The target was a peptidase M23 domain-containing protein from Cytophagia.

Target sequence: MRSLILLVFLSSTLFGQTSDFDMQIYVEEDDEVVKIMGNNEEYFPISLSLEVQIKGAKLAENLEEYYVLKPNSKGTILATIVKPKNANWSYKFGYNYSMGDALAEHDENYAYQLPFPAGKSYRLSQGYNGSTTHRGINALDFTMPEGASITAARAGTVVRIKEDSNRGCPSAECMHDGNYVSILHEDGTMADYVHLQKNGVIVELGEKVTVGQPIALNGATGWASGAHLHFVVYTTGNQAQKTLPVKFEIALNKVEYLKEGQTYNSFR

Starting minibinder sequence: MSKRRRVILELEVPENADPPNPFRGGWDLSANGDLLLNIIAVDGVAIVDIAEDVTPEERRDFEESIEQFVERFRERARELA

Modelled complex:
């Protein structure tokens, strides 16, 4: 069983970290109400689930399953608690958050472009739900050399960048050493382009990119046994990334899910 | 505002969890406009702020809230393992 006694014995003012994202959850209160508020100063959306328990007061409205803090937003109202007149009251709320838009409206018919320049051909070495690193994951690995140009598979906004790592290895211990670019799409889905070379990102945070635009240089950083591009489209739900299989235009008027082991030529 | 104590909780995270962050969240307990308990947690580390001048009932309430938080953390950690 749990021991709160162990937890209460620790008294420290030295640990100052509040959240791993640039976000705040707080309350604003006046004579009539308490508002549970959120700020999100990240370039990516943040989704929350919220639980509220109340004594002596009332929720103004039923809670939603998910709340989304839009990128670069302040003062988002999550819930409103109405105070009683001249009576005791209390509330307890808990929240969980994750990166992404849990309310994203994924367009299953959107045709992605292959994420490399026209005229280039690369093999799909691991497909959706692959037997090694893709078990239960809708992600794609393209065998590509270091320094190969990576292009945006879909238009959007650059919302995350990591390019400072020069480390990679074929085991999970290197999982956090992978460089990447993340792009937010208009439908709220996101895509990650992973294993980039050190200093290989050629776009900036907040930049809007068009489909087919060069965005990065491939590498072998992170959990990788050799140079390849790891590509994944996702949303979030229940505090976890929710990966999505997507279709690609592989020839004029030919849109399909890619198949593991095949080589694809980018015709655009 | 009453004096507050800060306690740091270190909770076990499964070695091979993916992601390694089983919980990102917070917990707030307030009564009559006074903040009794606030928890902010990332990964296996939670910062717990506790009001010092509390009634026996208020103390029971925040102790139960901390216990509930730990139970939810452990449930999430099991899901990732």
């Amino acid at each position: 069983m749990r021991s709160l006694i162990l937890l209460v014995f620790l008294s420290s003012t030295l640990f100052g970290q509040t959240s791993d994202f640039d976000m705040q959850i707080y309350v604003e209160e006046d004579d009539e109400v308490v508002k549970i508020m959120g700020n999100n100063e990240e370039y990516f959306p943040i989704s929350l689930s919220l639980e509220v328990q109340i004594k002596g007061a009332k929720l103004a409205e039923n809670l939603e399953e998910y709340y989304v803090l839009k990128p670069n937003s302040k003062g988002t109202i999550l819930a409103t608690i109405v105070k009683p007149k001249n009576a005791n009251w209390s509330y307890k709320f808990g929240y969980n958050y994750s990166m992404g838009d849990a309310l994203a409206e994924h367009d299953e018919n959107y045709a992605y472009q292959l994420p490399f320049p026209a005229g280039k051909s690369y093999r799909l070495s691991q497909g959706y739900n692959g037997s090694t690193t893709h078990r239960g994951i809708n992600a794609l690995d393209f065998t590509m050399p270091e320094g190969a140009s990576i292009t945006a598979a879909r238009a959007g906004t650059v919302v995350r960048i990591k390019e400072d790592s020069n480390r990679g290895c074929p085991s999970a211990e290197c999982m956090h050493d992978g460089n990447y670019v993340s792009i937010l799409h208009e439908d709220g889905t996101m895509a990650d382009y992973v294993h980039l070379q050190k200093n290989g990102v050629i776009v900036e945070l907040g930049e809007k990119v068009t489909v087919g635009q060069p965005i990065a240089l491939n590498g072998a950083t992170g959990w990788a046994s050799g140079a390849h591009l790891h590509f994944v489209v996702y949303t979030t739900g229940n505090q976890a990334q929710k990966t999505l299989p997507v279709k690609f235009e592989i020839a004029l008027n030919k849109v399909e899910y890619l198949k593991e082991g095949q080589t694809y030529n980018s015709f655009r | 505002m009453s004096k507050r104590r800060r306690v740091i909780l270190e909770l076990e995270v499964p070695e091979n969890a993916d992601p390694p962050n089983p919980f990102r969240g917070g917990w707030d307990l307030s009564a009559n406009g006074d903040l009794l308990l606030n928890i902010i947690a990332v990964d296996g580390v939670a910062i717990v702020d506790i009001a010092e001048d509390v009634t026996p009932e208020e103390r029971r309430d925040f102790e139960e809230s901390i216990e509930q938080f730990v139970e939810r953390f452990r449930e999430r950690a099991r899901e990732l393992a």

All structures and binding outcomes here were predicted by computation, and none was tested by experiment.

## Variant 1: Gly26Ser

Binder Gly26, in the second strand, formed a backbone hydrogen bond with target Tyr95. With serine there, predicted binding was weaker, and the starting design remained the parent sequence. The variant could not be placed reliably on the target, possibly because a side chain hindered close pairing of the strands.

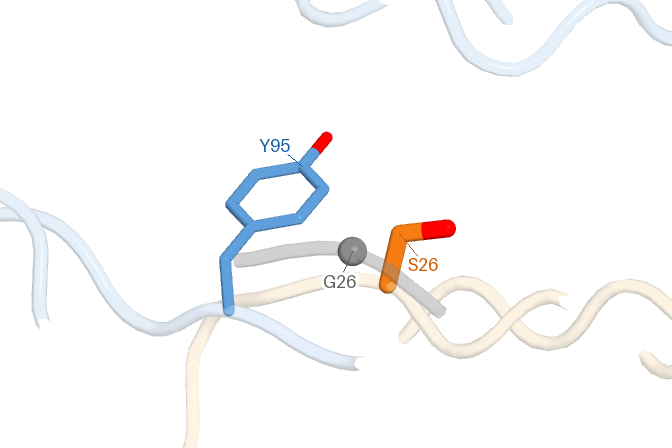
Gly26Ser beside target Tyr95, with the old side chain in gray, the new one in orange and target residues in blue. These views use one predicted model apiece and draw its polar contacts as dashes; the description keeps to bonds found in a majority of the models.

## Variant 2: Phe23Val

Phe23, in a binder loop, only grazed target Asn96 and Gln239. The valine variant far outperformed the start in silico and became the parent sequence. Val23 made no lasting target contact, so the gain may have come from removing bulk just ahead of the pairing strand.

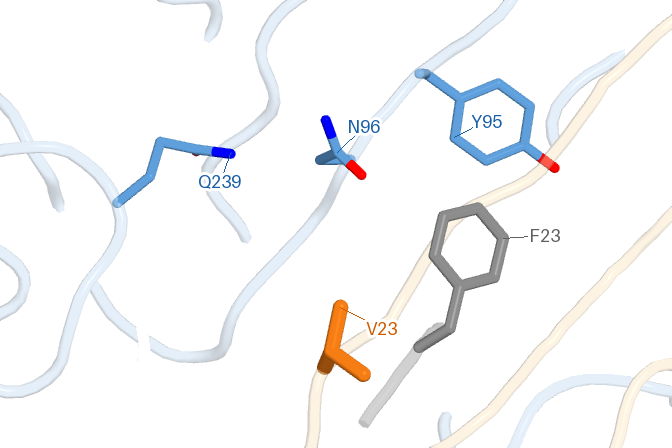
Phe23Val with target Tyr95, Asn96 and Gln239.

## Variant 3: Arg4Tyr

Arg4, in the binder's first strand, had no stable partner on the target. Tyrosine gave a poorer predicted binder and was set aside. It found no partner either, so contacts did not explain the decline.

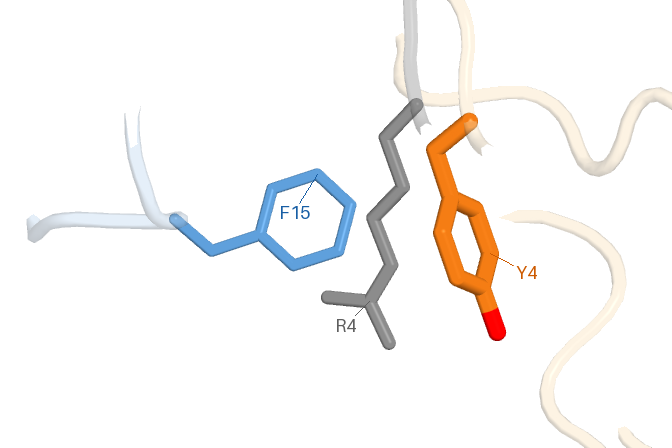
Arg4Tyr with target Phe15.

## Variant 4: Ile40Pro + Val42Phe + Arg76Gln

In the binder's third strand, Ile40 lay against target Thr18 and Ser19, and Val42 against target Asp20. From the binder helix, Arg76 touched target Asn96 and hydrogen-bonded to the backbone of target Gln239. Predicted binding was far weaker, and the parent sequence was kept. No dependable complex emerged. Proline, lacking a backbone NH, may have disrupted the strand, although its effect was not isolated.

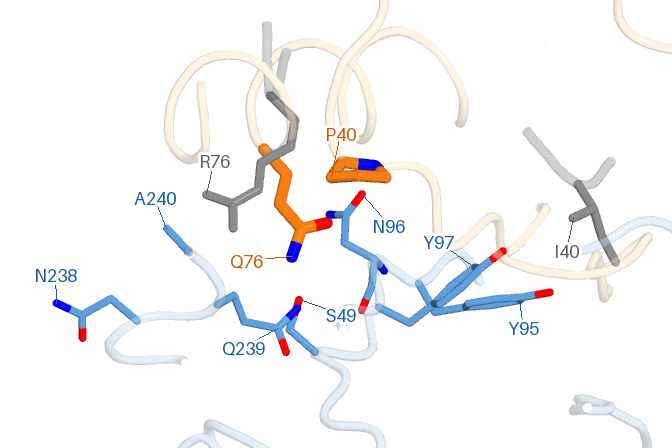
Ile40Pro and Arg76Gln laid onto the parent's pose, with target residues including Asn96, Tyr97 and Gln239.

## Variant 5: Arg4Tyr + Pro20Arg + Ser30Tyr

Binder Arg4 lacked a stable contact, loop residue Pro20 rested on target His176, and Ser30 met target Tyr91 through both backbone and side chain. The combination was a better predicted binder, and all three substitutions were carried forward.

Tyr30 kept the backbone bond and spread over target Val27, Tyr91 and Phe93. Arg20 reached target Ile137, while Tyr4 stayed unengaged. Binder Pro19 also gained contact with target Met175, and binder Asn21 with target Ala240 and Gln241. Covering a hydrophobic patch with a ring plausibly helped, but the loop contacts could also have contributed.

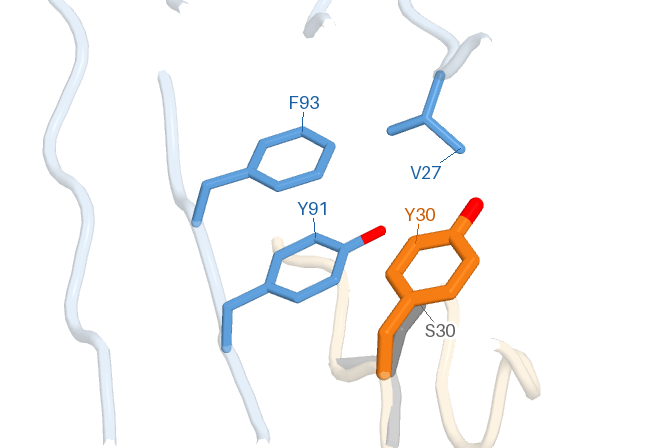
Ser30Tyr with target Val27, Tyr91 and Phe93.

## Variant 6: Arg76Asn

Binder Arg76 now lay against target Asn96 and hydrogen-bonded to the backbone of target Asn238. Asparagine underperformed by a wide margin in silico and was dropped. It bonded to target Asn96 and Gln239, but the binder loop lost its contact with target Ile137 and its bond to target Gln241. Arginine's reach or charge apparently mattered more than hydrogen bonding alone.

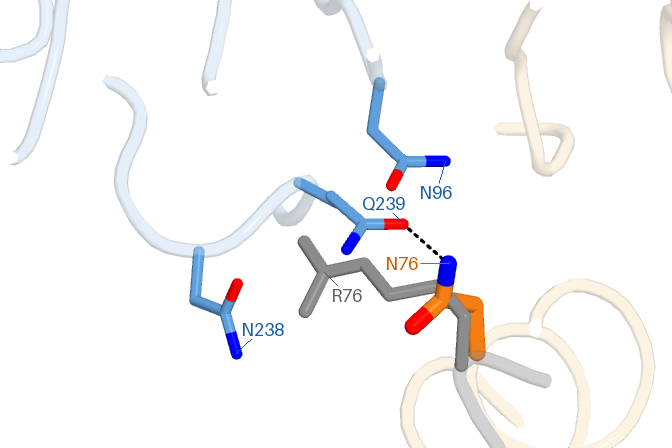
Arg76Asn with target Asn96, Asn238 and Gln239.

## Variant 7: Trp27His

Trp27, in the binder's pairing strand, covered target Glu51, Lys92, Phe93 and Gly94. Predicted binding was essentially unchanged, and tryptophan stayed. Histidine still touched target Lys92 and Phe93, suggesting that a smaller ring sufficed. Binder Arg20 left target Ile137 at no evident cost.

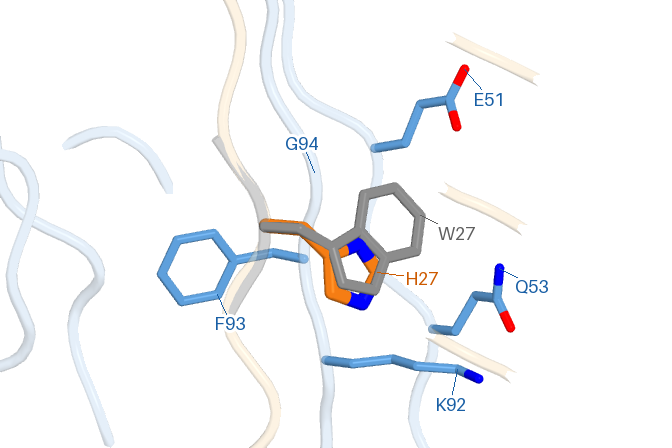
Trp27His with target Glu51, Gln53, Lys92, Phe93 and Gly94.

## Variant 8: Gly26Tyr + Ile47Tyr + Arg72Tyr

Binder Gly26 paired with target Tyr95, Ile47 in the fourth strand brushed target Gln17, and helical Arg72 formed a salt bridge with target Glu51. This variant was a much poorer predicted binder and was not retained.

Tyr26 kept the backbone bond and leaned on target Tyr95, Tyr47 had no stable contact, and Tyr72 traded the salt bridge for a hydrogen bond to target Asn96. The binder shifted, its loop moving toward target Arg160, His176 and Tyr180. Crowding at position 26 or the lost charge pair could have been responsible.

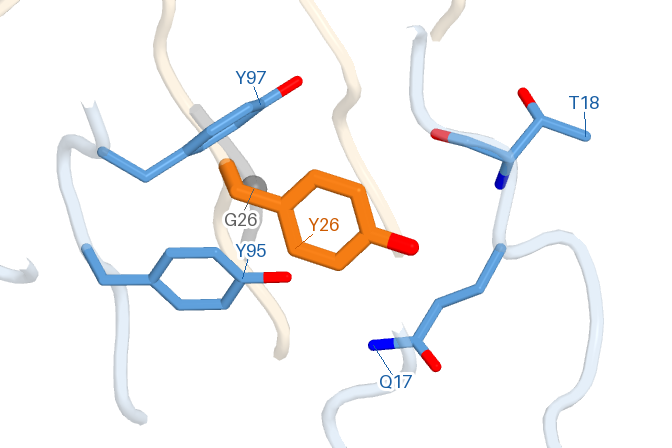
Gly26Tyr with target Gln17, Thr18, Tyr95 and Tyr97.

## Variant 9: Asn32Tyr

Just beyond the pairing strand, binder Asn32 held the backbone of target Trp89 through both its main chain and its side chain. Tyrosine made predicted binding far weaker, so asparagine remained. The ring rested on target Asn88, but both hydrogen bonds were gone, which probably loosened this end of the strand.

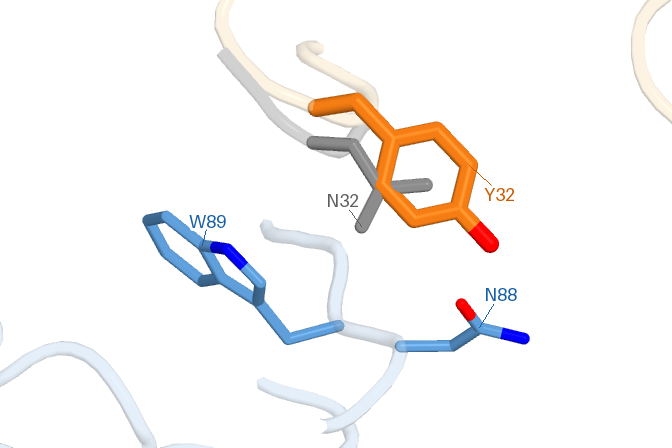
Asn32Tyr with target Asn88 and Trp89.

## Variant 10: Ile8Met + Leu9Lys + Arg24Lys

Binder Ile8 and Leu9, in the first strand, skimmed the target's N-terminus. Arg24, in the pairing strand, contacted target Phe21 and Tyr97, formed a salt bridge with target Asp20, and bonded through its backbone to target Asn96 and Tyr97. The variant greatly underperformed in silico and was discarded.

Lys24 retained only the contacts with target Tyr97, Met8 and Lys9 were unengaged, and the binder shifted. Positive charge alone may not have replaced arginine's flat guanidinium group, though lysine at position 9 could also have disturbed the fold.

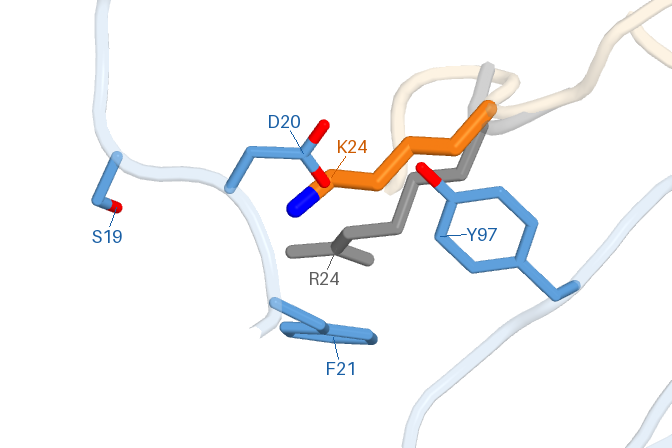
Arg24Lys with target Ser19, Asp20, Phe21 and Tyr97.

## Variant 11: Leu9Met

Binder Leu9 made only glancing contact with target Leu4 and Ile5. Methionine performed comparably in silico, leaving the parent sequence in place. It had no persistent target contact, suggesting that those light touches contributed little.

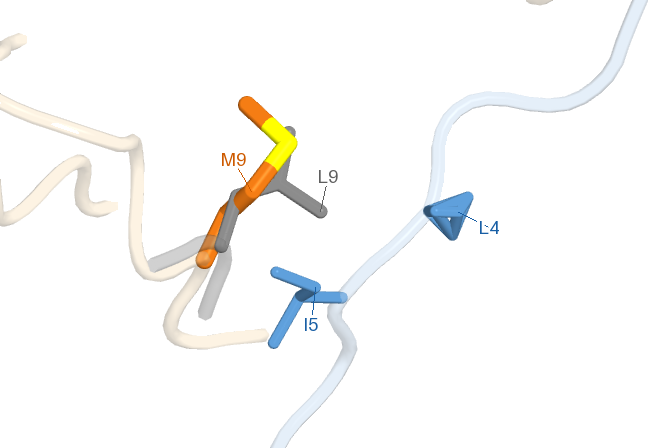
Leu9Met with target Leu4 and Ile5.

## Variant 12: Val23Asn + Arg24Ala + Tyr30Asn

Binder Val23 grazed target Asn96, Arg24 engaged target Asp20, Phe21 and Tyr97, and Tyr30 covered the patch around target Tyr91. A far poorer predicted binder resulted, and the parent sequence stood. No reliable binding mode was found, plausibly because two large anchoring side chains were removed together.

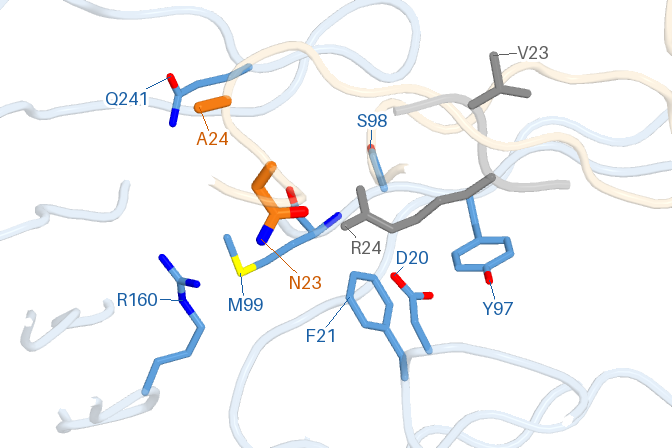
Arg24Ala and Val23Asn laid onto the parent's pose, with target residues including Asp20, Phe21 and Tyr97.

## Variant 13: Glu10Leu + Arg24His + Leu80Gln

Binder Glu10 brushed target Leu4, Arg24 held its salt bridge with target Asp20, and Leu80, at the helix end, lay on target Ala240. Predicted binding was much weaker, and none of the substitutions was kept.

His24 still touched target Phe21 and Tyr97 but lacked the salt bridge. Leu10 was unengaged, Gln80 only skimmed the target loop around Ala240, and binder Asn21 lost its hold there. The missing charge pair was a likely contributor, though not an isolated one.

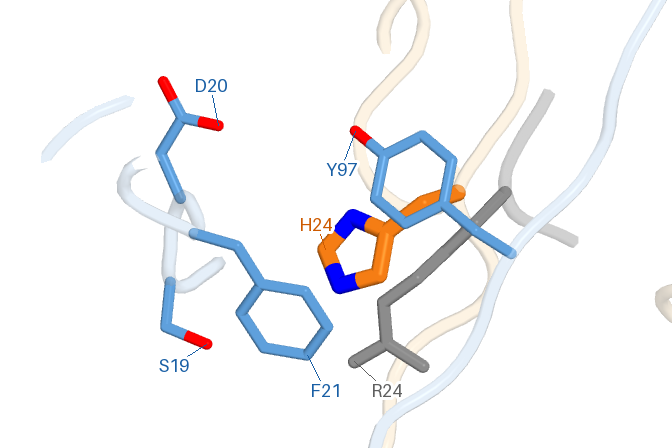
Arg24His with target Ser19, Asp20, Phe21 and Tyr97.

## Variant 14: Ile8Met + Gly25Val + Tyr30Phe

Binder Ile8 lightly touched target Ile5, Gly25 skimmed target Tyr95 to Tyr97, and Tyr30 covered target Val27, Tyr91 and Phe93. The variant roughly matched the parent sequence in silico and was not adopted. Met8 and Val25 made only marginal contact, and binder Arg24 lost its bond to target Asn96. Phe30 reproduced tyrosine's contacts, suggesting that the ring mattered more than the hydroxyl.

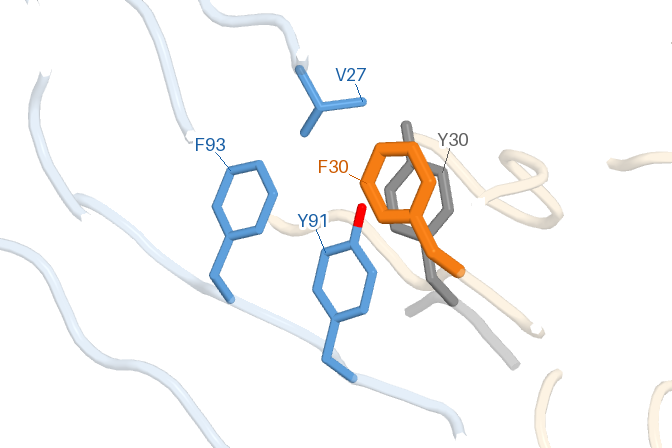
Tyr30Phe with target Val27, Tyr91 and Phe93.

## Variant 15: Asp28Ala + Ile40Thr + Gln68Glu

Binder Asp28 paired with and rested on target Phe93, Ile40 touched target Thr18 and Ser19, and helical Gln68 hydrogen-bonded to target Gln53 and Lys92. Predicted binding was stronger, and all three substitutions were adopted.

Ala28 kept the same contacts without placing a charge beside an aromatic ring. Thr40 hydrogen-bonded to target Thr18 and the backbone of target Gly16. Glu68 kept the bond to target Gln53 and formed a salt bridge with target Lys92, despite the like charge of target Glu51 nearby. Any of these changes could have produced the gain.

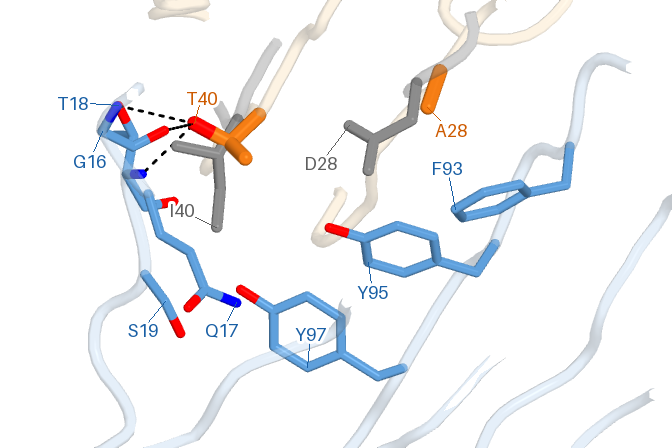
Ile40Thr and Asp28Ala with target residues including Gly16, Thr18 and Phe93.

## What the predictions favored

Variant 15 was the best design overall and a far better predicted binder than the start. It carried Arg4Tyr + Pro20Arg + Phe23Val + Asp28Ala + Ser30Tyr + Ile40Thr + Gln68Glu.

Final sequence: MSKYRRVILELEVPENADPRNPVRGGWALYANGDLLLNITAVDGVAIVDIAEDVTPEERRDFEESIEEFVERFRERARELA

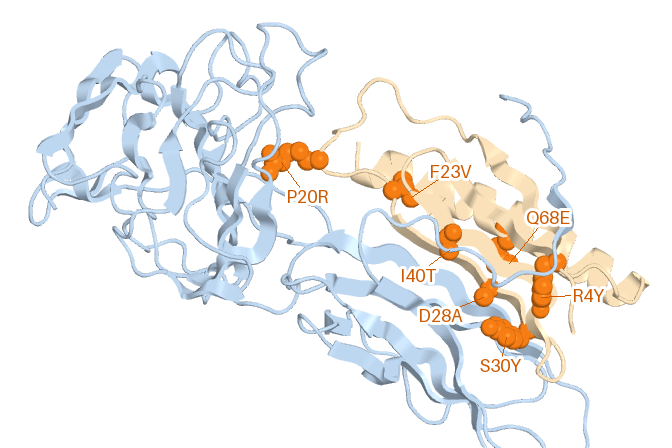
The final complex, with the target in pale blue, the binder in pale orange and side chains that differ from the start as orange spheres.

The predictions favored a binder whose residues 24 to 32 paired, backbone to backbone, with the target from Tyr97 back to Trp89. Along this binder segment, they preferred arginine at 24 for target Asp20, glycine at 26, an aromatic ring at 30 for the hydrophobic patch, and asparagine at 32. Valine surpassed phenylalanine at 23, position 27 accepted tryptophan or histidine, and alanine fitted at 28.

Polar binder residues supported the pairing: Arg76 reached the target backbone around Gln239, Glu68 and Arg72 complemented target Lys92 and Glu51, and Thr40 bonded to target Thr18. The clearest substitutions to avoid were serine at 26, tyrosine at 32 and asparagine at 76. Combined variants also argued, less directly, against replacing binder Arg24 or Arg72 and against proline in the third strand.